# Side-chain recognition between a minibinder and an archaeal acylphosphatase

Target, an acylphosphatase from Archaea: MKRIRFFVSGKVQGVCYRYYSANKAQELGLKGFVRNIPNGKVEVVVEGPEERVAVFMKYCKNNPGYSRVERIEVVEEKEVEKPLFSDFKIKY

Starting minibinder: NELIDKVPEMSIDDKEDLFMEVAHRGDKRAIVRLIRKLKADPKADKKFFDFLKKLVRPSNFLESDKKFVLKHLN

The predicted pose of the binder on its target:
Amino acid sequence: MKRIRFFVSGKVQGVCYRYYSANKAQELGLKGFVRNIPNGKVEVVVEGPEERVAVFMKYCKNNPGYSRVERIEVVEEKEVEKPLFSDFKIKY
Amino acid sequence: NELIDKVPEMSIDDKEDLFMEVAHRGDKRAIVRLIRKLKADPKADKKFFDFLKKLVRPSNFLESDKKFVLKHLN
């Protein structure tokens, strides 16, 4: 089981990035959260099976909805035994 | 429901994402309450509601939920 924390840069606020990414994570059975950061980036924490996390990361990079993703910056990546989260939520 | 009470304090971006989340869930009481708060919000202009309709029409929501939401956005 893997947990990854990353930031998304580009045209990613005001384009429902959080809704689309959260919906995809939930579809994949992944847990964690997504939120807007005051500096214009989006923060994501995702946990689940490595293969599903990889699918999610690819989705997040490929311009969900009306977004224009410029960069993804992974700041934490670790193997975990137990989930920290019970679901995947948008934080407002 | 507590989050809907905070709508006047939210940014436009937060209002959009909350709307889509609530609408996708299909909770008719919650979506009606949310739409009423948005219609009373001076920051939620015609362009805002036009954008919400643009998001809902091509969505994968259940058709009955989509029709319900679009009806109340008018």

All structures and binding effects described here are computed, and none has been tested by experiment.

## Trial 1: p.Phe51Val

Phe51, in the binder's fourth helix, rests against Tyr66 in a target loop. Replacing it with valine reduces predicted binding, and the complex can no longer be modelled with confidence. The short, branched side chain probably cannot cover the tyrosine as an aromatic ring does.

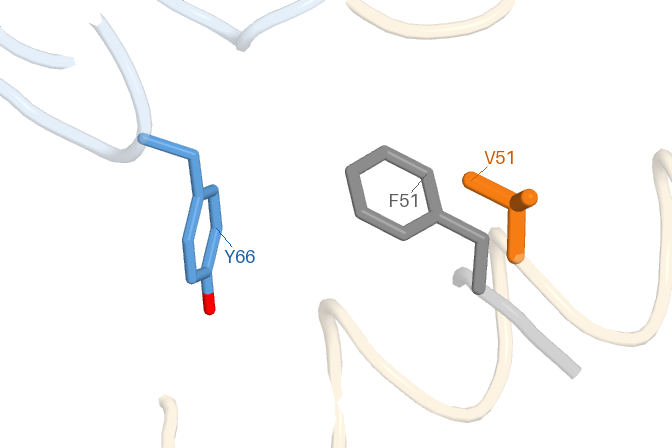
Close-up of p.Phe51Val beside target Tyr66, with the old side chain gray, the new one orange and target residues blue. Here and below, any dashes link polar atoms that lie close in one sampled model; the text counts only contacts that most of the models share.

## Trial 2: p.Glu16Lys, p.Asp17Tyr, p.His24Tyr and p.Phe51Leu

In the binder's second helix, Glu16 grazes target Gly14 and Cys16, while His24 hydrogen-bonds to target Tyr19 and Asn23. Asp17 forms a salt bridge with target Arg18 and also contacts the target's Cys16, Tyr19 and Tyr92. Phe51 meets target Tyr66.

The combination gives a predicted loss, with no dependable binding geometry. Removal of the salt bridge is a plausible cause, but the four effects cannot be separated.

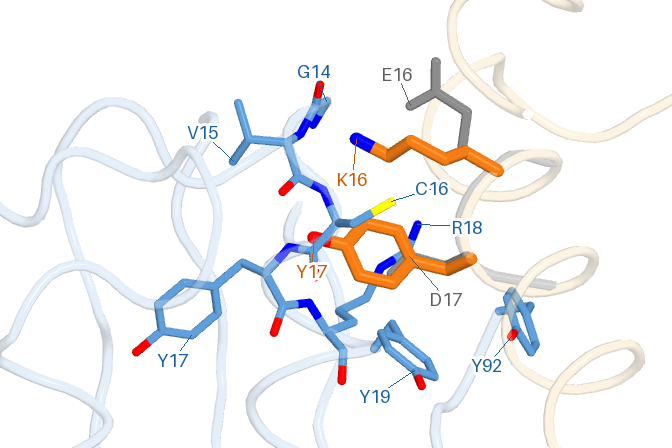
The p.Asp17Tyr and p.Glu16Lys substitutions, overlaid on the parent's pose near target Gly14, Cys16, Arg18, Tyr19 and Tyr92.

## Trial 3: p.Met20Tyr

Binder Met20, in the second helix, lies against Tyr19 on a target helix. With tyrosine in its place, the modelled interaction gets weaker and the binder's position becomes uncertain. A flexible methionine may mould itself to the target's ring in a way that a rigid aromatic group cannot.

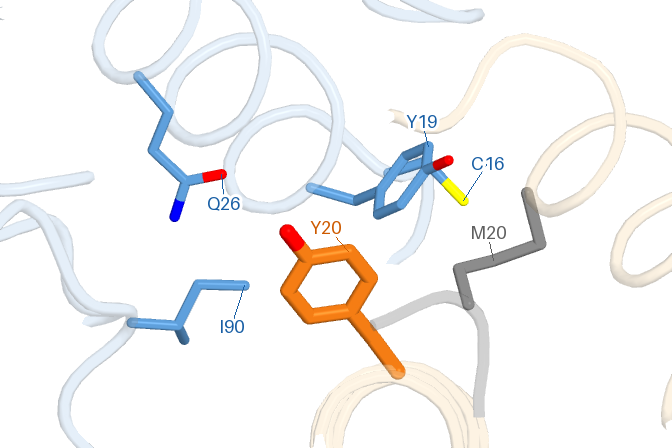
The p.Met20Tyr substitution with target Cys16, Tyr19, Gln26 and Ile90.

## Trial 4: p.His24Lys

Binder His24 leans on target Tyr19 and hydrogen-bonds to both it and Asn23. Predicted binding is essentially unchanged with lysine.

Lys24 lies along target Tyr19 and Asn23 and hydrogen-bonds to Asn23 and Gln26. Its longer reach appears to exchange the bond to Tyr19 for one farther along the target helix, at no net benefit. The parent sequence keeps histidine.

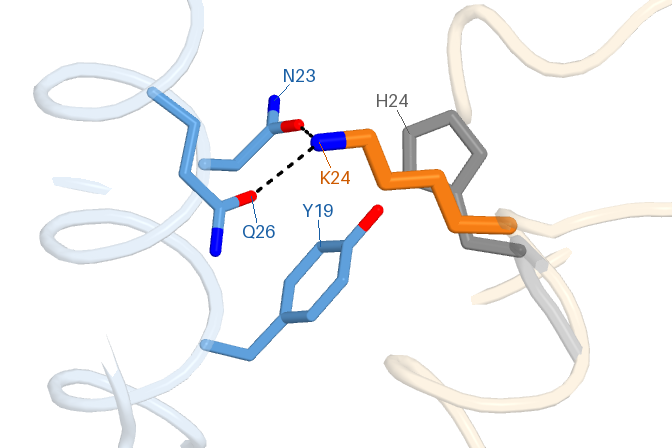
The p.His24Lys substitution with target Tyr19, Asn23 and Gln26.

## Trial 5: p.Leu18Phe, p.Met20Leu, p.His24Tyr and p.Phe61Lys

Binder Leu18 touches target Tyr92 and hydrogen-bonds to it through its own backbone. Met20 and His24 both rest on target Tyr19, which the binder's loop residue Phe61 only brushes.

Predicted affinity falls, and no reliable arrangement of the two proteins emerges. Three substitutions surround the same target tyrosine and may jointly spoil the fit, although the larger residue at position 18 could also contribute.

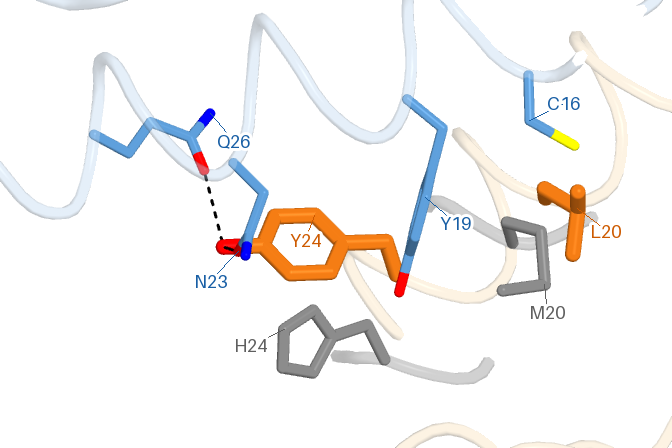
The p.His24Tyr and p.Met20Leu substitutions with target Cys16, Tyr19, Asn23 and Gln26.

## Trial 6: p.Phe51Ala

This substitution cuts binder Phe51, a partner of target Tyr66, down to a methyl group. The variant is inferior by the score and has no well-defined docking position. Together with the valine result, this suggests that nonpolar character is insufficient here without the size or shape of the ring.

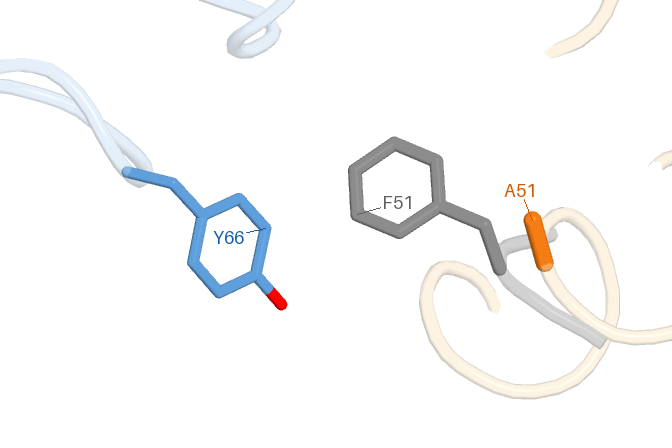
The p.Phe51Ala substitution beside target Tyr66.

## Trial 7: p.Met20Trp

Tryptophan replaces the binder methionine that lies against target Tyr19. The result is a predicted loss, and the model gives no trustworthy contacts. Both aromatic replacements now compare poorly with methionine, which points to limited room for a broad, stiff side chain.

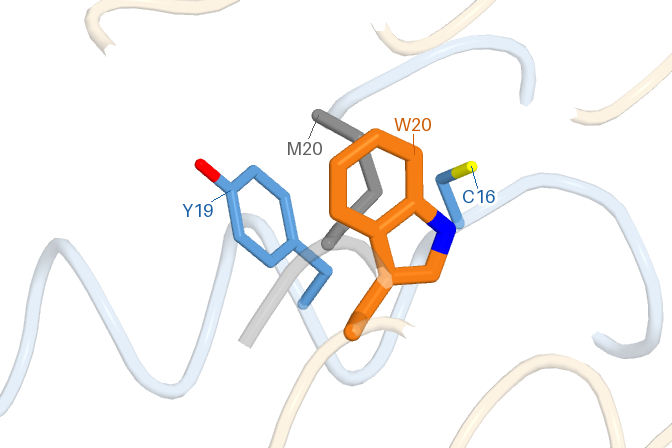
The p.Met20Trp substitution with target Cys16 and Tyr19.

## Trial 8: p.Phe61Val

Phe61 sits in a binder loop and makes only glancing contact with target Tyr19. Valine reduces predicted binding and leaves the complex poorly defined. So faint a contact does not explain the result. The ring might support the binder's own structure.

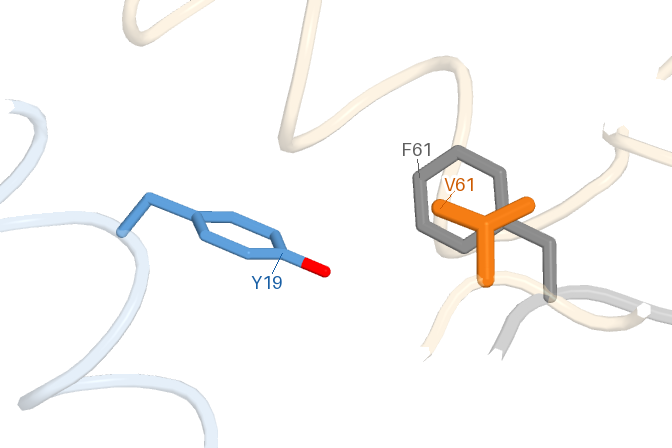
The p.Phe61Val substitution beside target Tyr19.

## Trial 9: p.Asp17Tyr

Binder Asp17 nestles among target Cys16, Arg18 and Tyr92. Its carboxylate pairs with Arg18 and accepts a hydrogen bond from the Tyr19 backbone, while its own backbone bonds to Tyr92.

Tyrosine alone makes the modelled interaction weaker, with no convincing placement of the binder. A bulky, neutral ring presumably cannot replace a compact anion that satisfies both an arginine and a backbone amide. This substitution could therefore have been enough to cause the loss in trial 2.

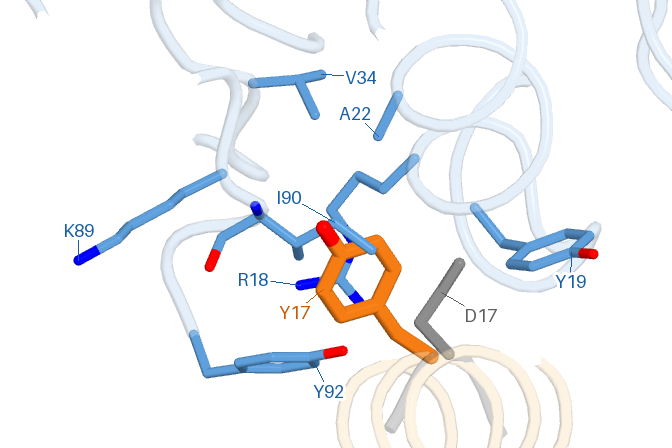
The p.Asp17Tyr substitution, overlaid on the parent's pose near target Arg18, Tyr19, Ile90 and Tyr92.

## Trial 10: p.Asp14Trp, p.Leu18Tyr, p.Met20Trp and p.His24Arg

All four positions lie in the binder's second helix. Asp14 forms a salt bridge with target Arg18 and, like Leu18, touches target Tyr92. Met20 and His24 contact target Tyr19.

Predicted affinity falls, and the binding mode is unresolved. Every side chain grows and an ion pair is removed, so crowding and lost attraction are both plausible. Only p.Met20Trp has been shown to be unfavorable by itself.

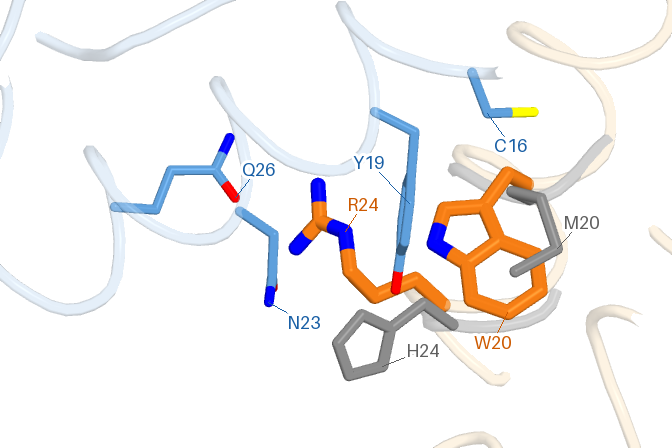
The p.His24Arg and p.Met20Trp substitutions, overlaid on the parent's pose near target Cys16, Tyr19, Asn23 and Gln26.

## Trial 11: p.Asp17Ser, p.Leu18Val, p.Lys54Leu and p.Leu55Gln

Binder Asp17 pairs with target Arg18, and Leu18 meets target Tyr92. In the fourth helix, Lys54 and Leu55 both lie against target Tyr66.

This variant is inferior by the score, and its contacts cannot be assigned reliably. Serine lacks the charge for a salt bridge, and glutamine makes a nonpolar contact more polar. Either could matter, but both helices change at once.

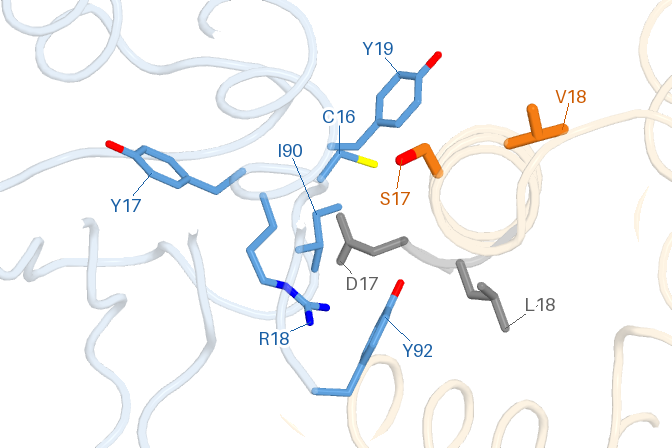
The p.Asp17Ser and p.Leu18Val substitutions with target Cys16, Arg18, Tyr19 and Tyr92.

## Trial 12: p.Glu21His

Glu21, in the binder's second helix, hydrogen-bonds to Tyr92 at the end of the target chain. Histidine brings a predicted loss and an uncertain complex. Although it can also form hydrogen bonds, it probably lacks the reach or the negative charge that suits glutamate to this one.

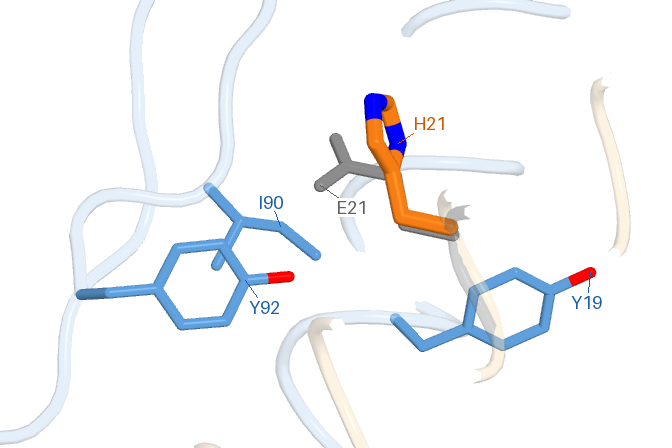
The p.Glu21His substitution, overlaid on the parent's pose near target Tyr19, Ile90 and Tyr92.

## Trial 13: p.Glu16Gln

Binder Glu16 makes only marginal contact with Gly14 and Cys16 in a target loop. Exchanging its carboxylate for an amide produces a large predicted gain.

Gln16 hydrogen-bonds to the backbone of target Gly14, and binder Leu55 now reaches target Cys16. Since the side chain hardly changes size, the likely benefit is removal of a poorly compensated charge near the loop, perhaps helped by the new bond. This variant becomes the parent sequence.

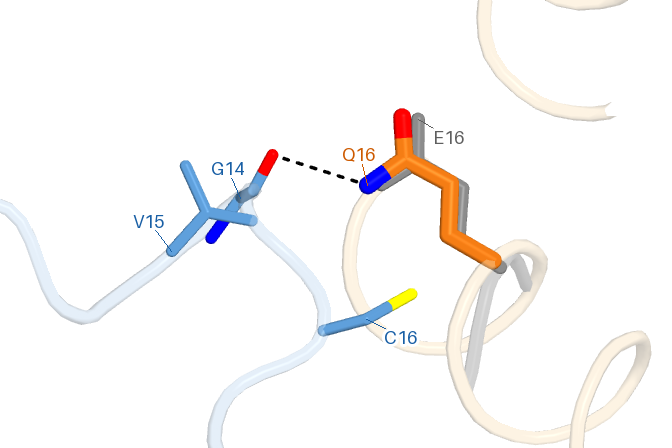
The p.Glu16Gln substitution with target Gly14, Val15 and Cys16.

## Trial 14: p.Gln16Asp, p.Asp17Leu, p.Phe51Arg and p.Lys54Gly

In the new parent sequence, Gln16 bonds to the target's Gly14 backbone and Asp17 pairs with target Arg18. Phe51 only skims target Gly14, Val15 and Tyr66, while Lys54 rests on Tyr66.

Predicted affinity falls sharply, and the model settles on no credible complex. Charge returns to position 16 and leaves position 17, both probably unwelcome. Glycine may also loosen the fourth helix, but no single cause is isolated.

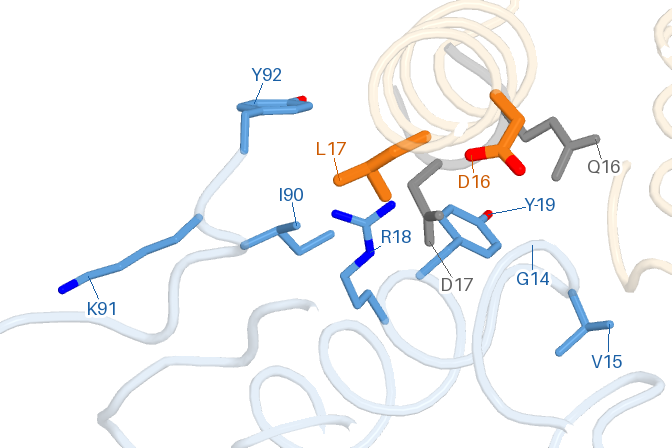
The p.Asp17Leu and p.Gln16Asp substitutions with target Gly14, Val15, Arg18, Tyr19 and Tyr92.

## Trial 15: p.Gln16Leu

Leucine replaces binder Gln16, whose amide hydrogen-bonds to the backbone of target Gly14. Predicted binding is improved.

Leu16 presses against Gly14 without a hydrogen bond, and binder Leu55 loses its contact with target Cys16. Neither interaction from trial 13 is therefore essential. Glycine leaves its backbone exposed, and a neutral side chain that covers it seems to matter more than one that bonds to it. Leu16 enters the parent sequence.

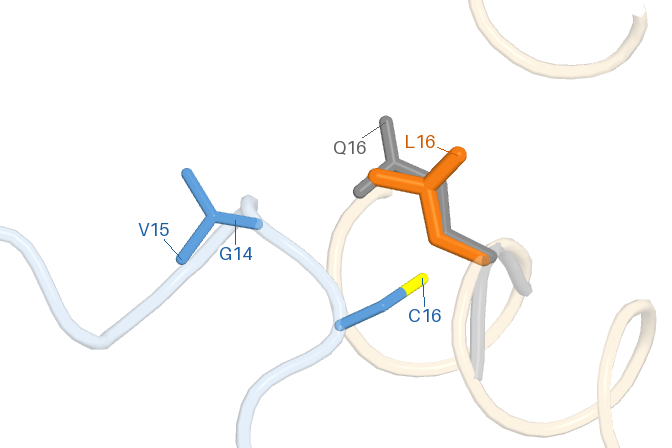
The p.Gln16Leu substitution with target Gly14, Val15 and Cys16.

## Trial 16: p.His24Lys

The substitution from trial 4 recurs, now alongside Leu16. Binder His24 still rests on target Tyr19 and hydrogen-bonds to it and to Asn23. This time the modelled interaction gets weaker.

Lys24 keeps the packing against Tyr19 but makes no hydrogen bonds to the target. The flexible lysine apparently compensates for histidine only when it finds polar partners. The parent sequence again retains His24.

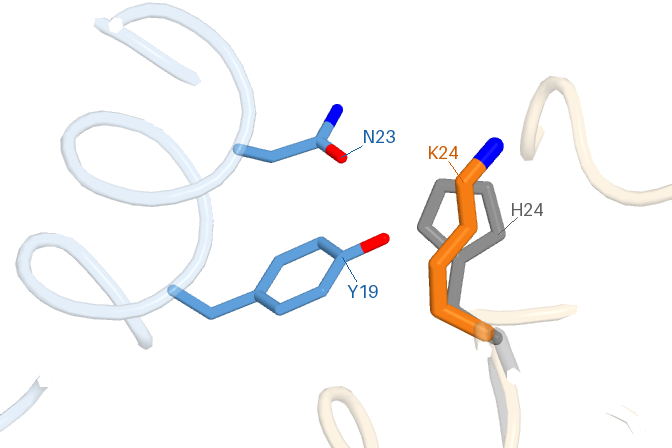
The p.His24Lys substitution with target Tyr19 and Asn23.

## Trial 17: p.Asp13Glu, p.Leu16Ala, p.Phe51Tyr and p.Phe61Val

Asp13, in the binder's second helix, touches target Gly14 and hydrogen-bonds to its backbone, while its own backbone bonds to target Arg18. Leu16 covers Gly14, Phe51 meets target Tyr66, and Phe61 grazes target Tyr19.

The predicted loss is large, and the binder cannot be placed with any certainty. A longer acid and a shorter nonpolar residue may both fit the Gly14 loop badly. However, p.Phe61Val was unfavorable alone in trial 8 and may share responsibility.

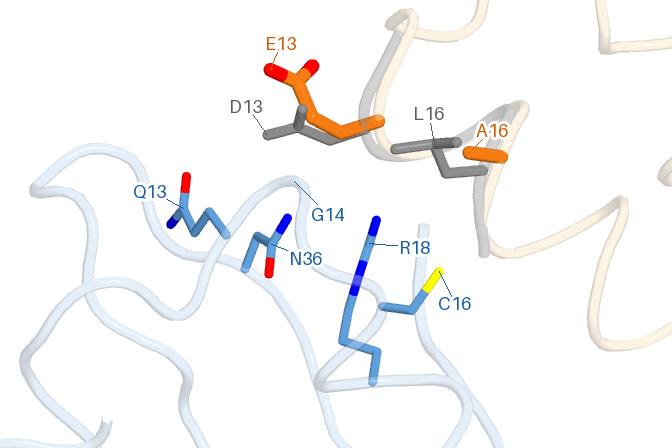
The p.Asp13Glu and p.Leu16Ala substitutions with target Gln13, Gly14, Cys16, Arg18 and Asn36.

## Trial 18: p.Asp13Ser, p.His24Lys, p.Ala30Asn and p.Asp65Tyr

Binder Asp13 hydrogen-bonds to target Gly14 and Arg18, and His24 to target Tyr19 and Asn23. Ala30 and Asp65, in the third and fifth helices, have no persistent contact with the target. The variant is superior by the score, and all four substitutions are carried forward.

Ser13 preserves the bonds to Gly14 and Arg18 and adds one to Asn36 on a target strand. Lys24 lies along target Tyr19 and Asn23 and bonds to Asn23 and Gln26, as in trial 4. Asn30 and Tyr65 make no steady contact either. A small, neutral hydroxyl may suit the loop better than a carboxylate, but the gain belongs to the set as a whole.

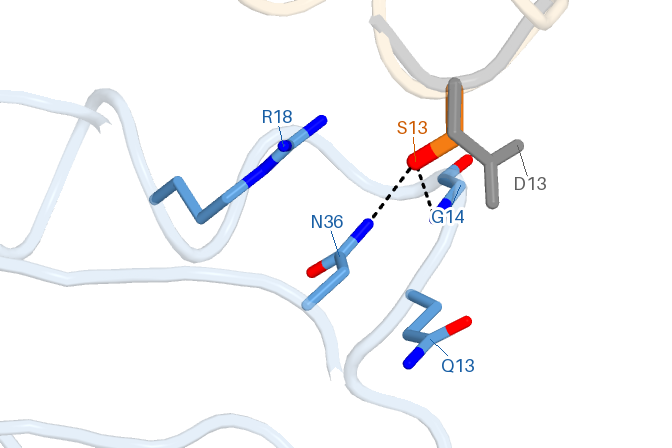
The p.Asp13Ser substitution with target Gln13, Gly14, Arg18 and Asn36.

## The final design and the target's preferences

The best design carries p.Asp13Ser, p.Glu16Leu, p.His24Lys, p.Ala30Asn and p.Asp65Tyr. Its interface is modelled with confidence, and its predicted binding is greatly improved over the start.

Final sequence: NELIDKVPEMSISDKLDLFMEVAKRGDKRNIVRLIRKLKADPKADKKFFDFLKKLVRPSNFLESYKKFVLKHLN

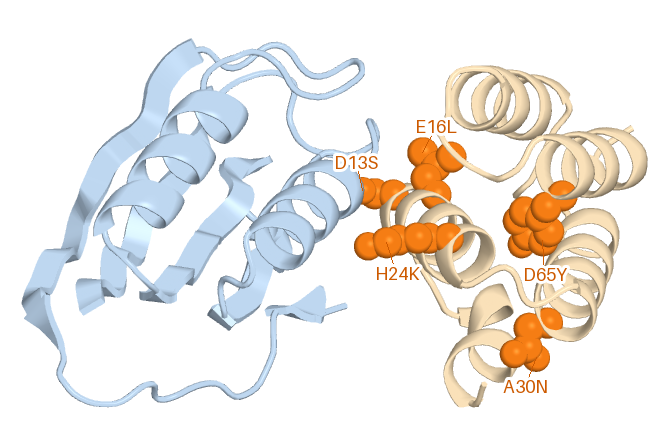
The final complex, with the target pale blue, the binder pale orange and side chains that differ from the start as orange spheres.

The predictions favor a binder whose second helix matches its charges to the target. Asp14 and Asp17 pair with target Arg18, with the compact Asp17 also bonding to the target backbone. Glu21 hydrogen-bonds to target Tyr92, which binder Leu3, Met10 and Leu18 help to surround. Beside target Gly14, position 16 does best uncharged, with leucine ahead of glutamine and both far ahead of glutamate. Serine fits at position 13, although its separate contribution is unknown.

Against target Tyr19, the models prefer a flexible methionine at binder position 20. Position 24 takes histidine, or lysine where it can bond to target Asn23 and Gln26. In the fourth helix, Phe51, Lys54 and Leu55 cover target Tyr66, with Phe51 also reaching target Val15 and Leu55 reaching target Cys16 and Tyr20.

The predictions argue against aromatic residues at binder positions 17 and 20, histidine at 21, a negative charge at 16, and small replacements for Phe51 or Phe61.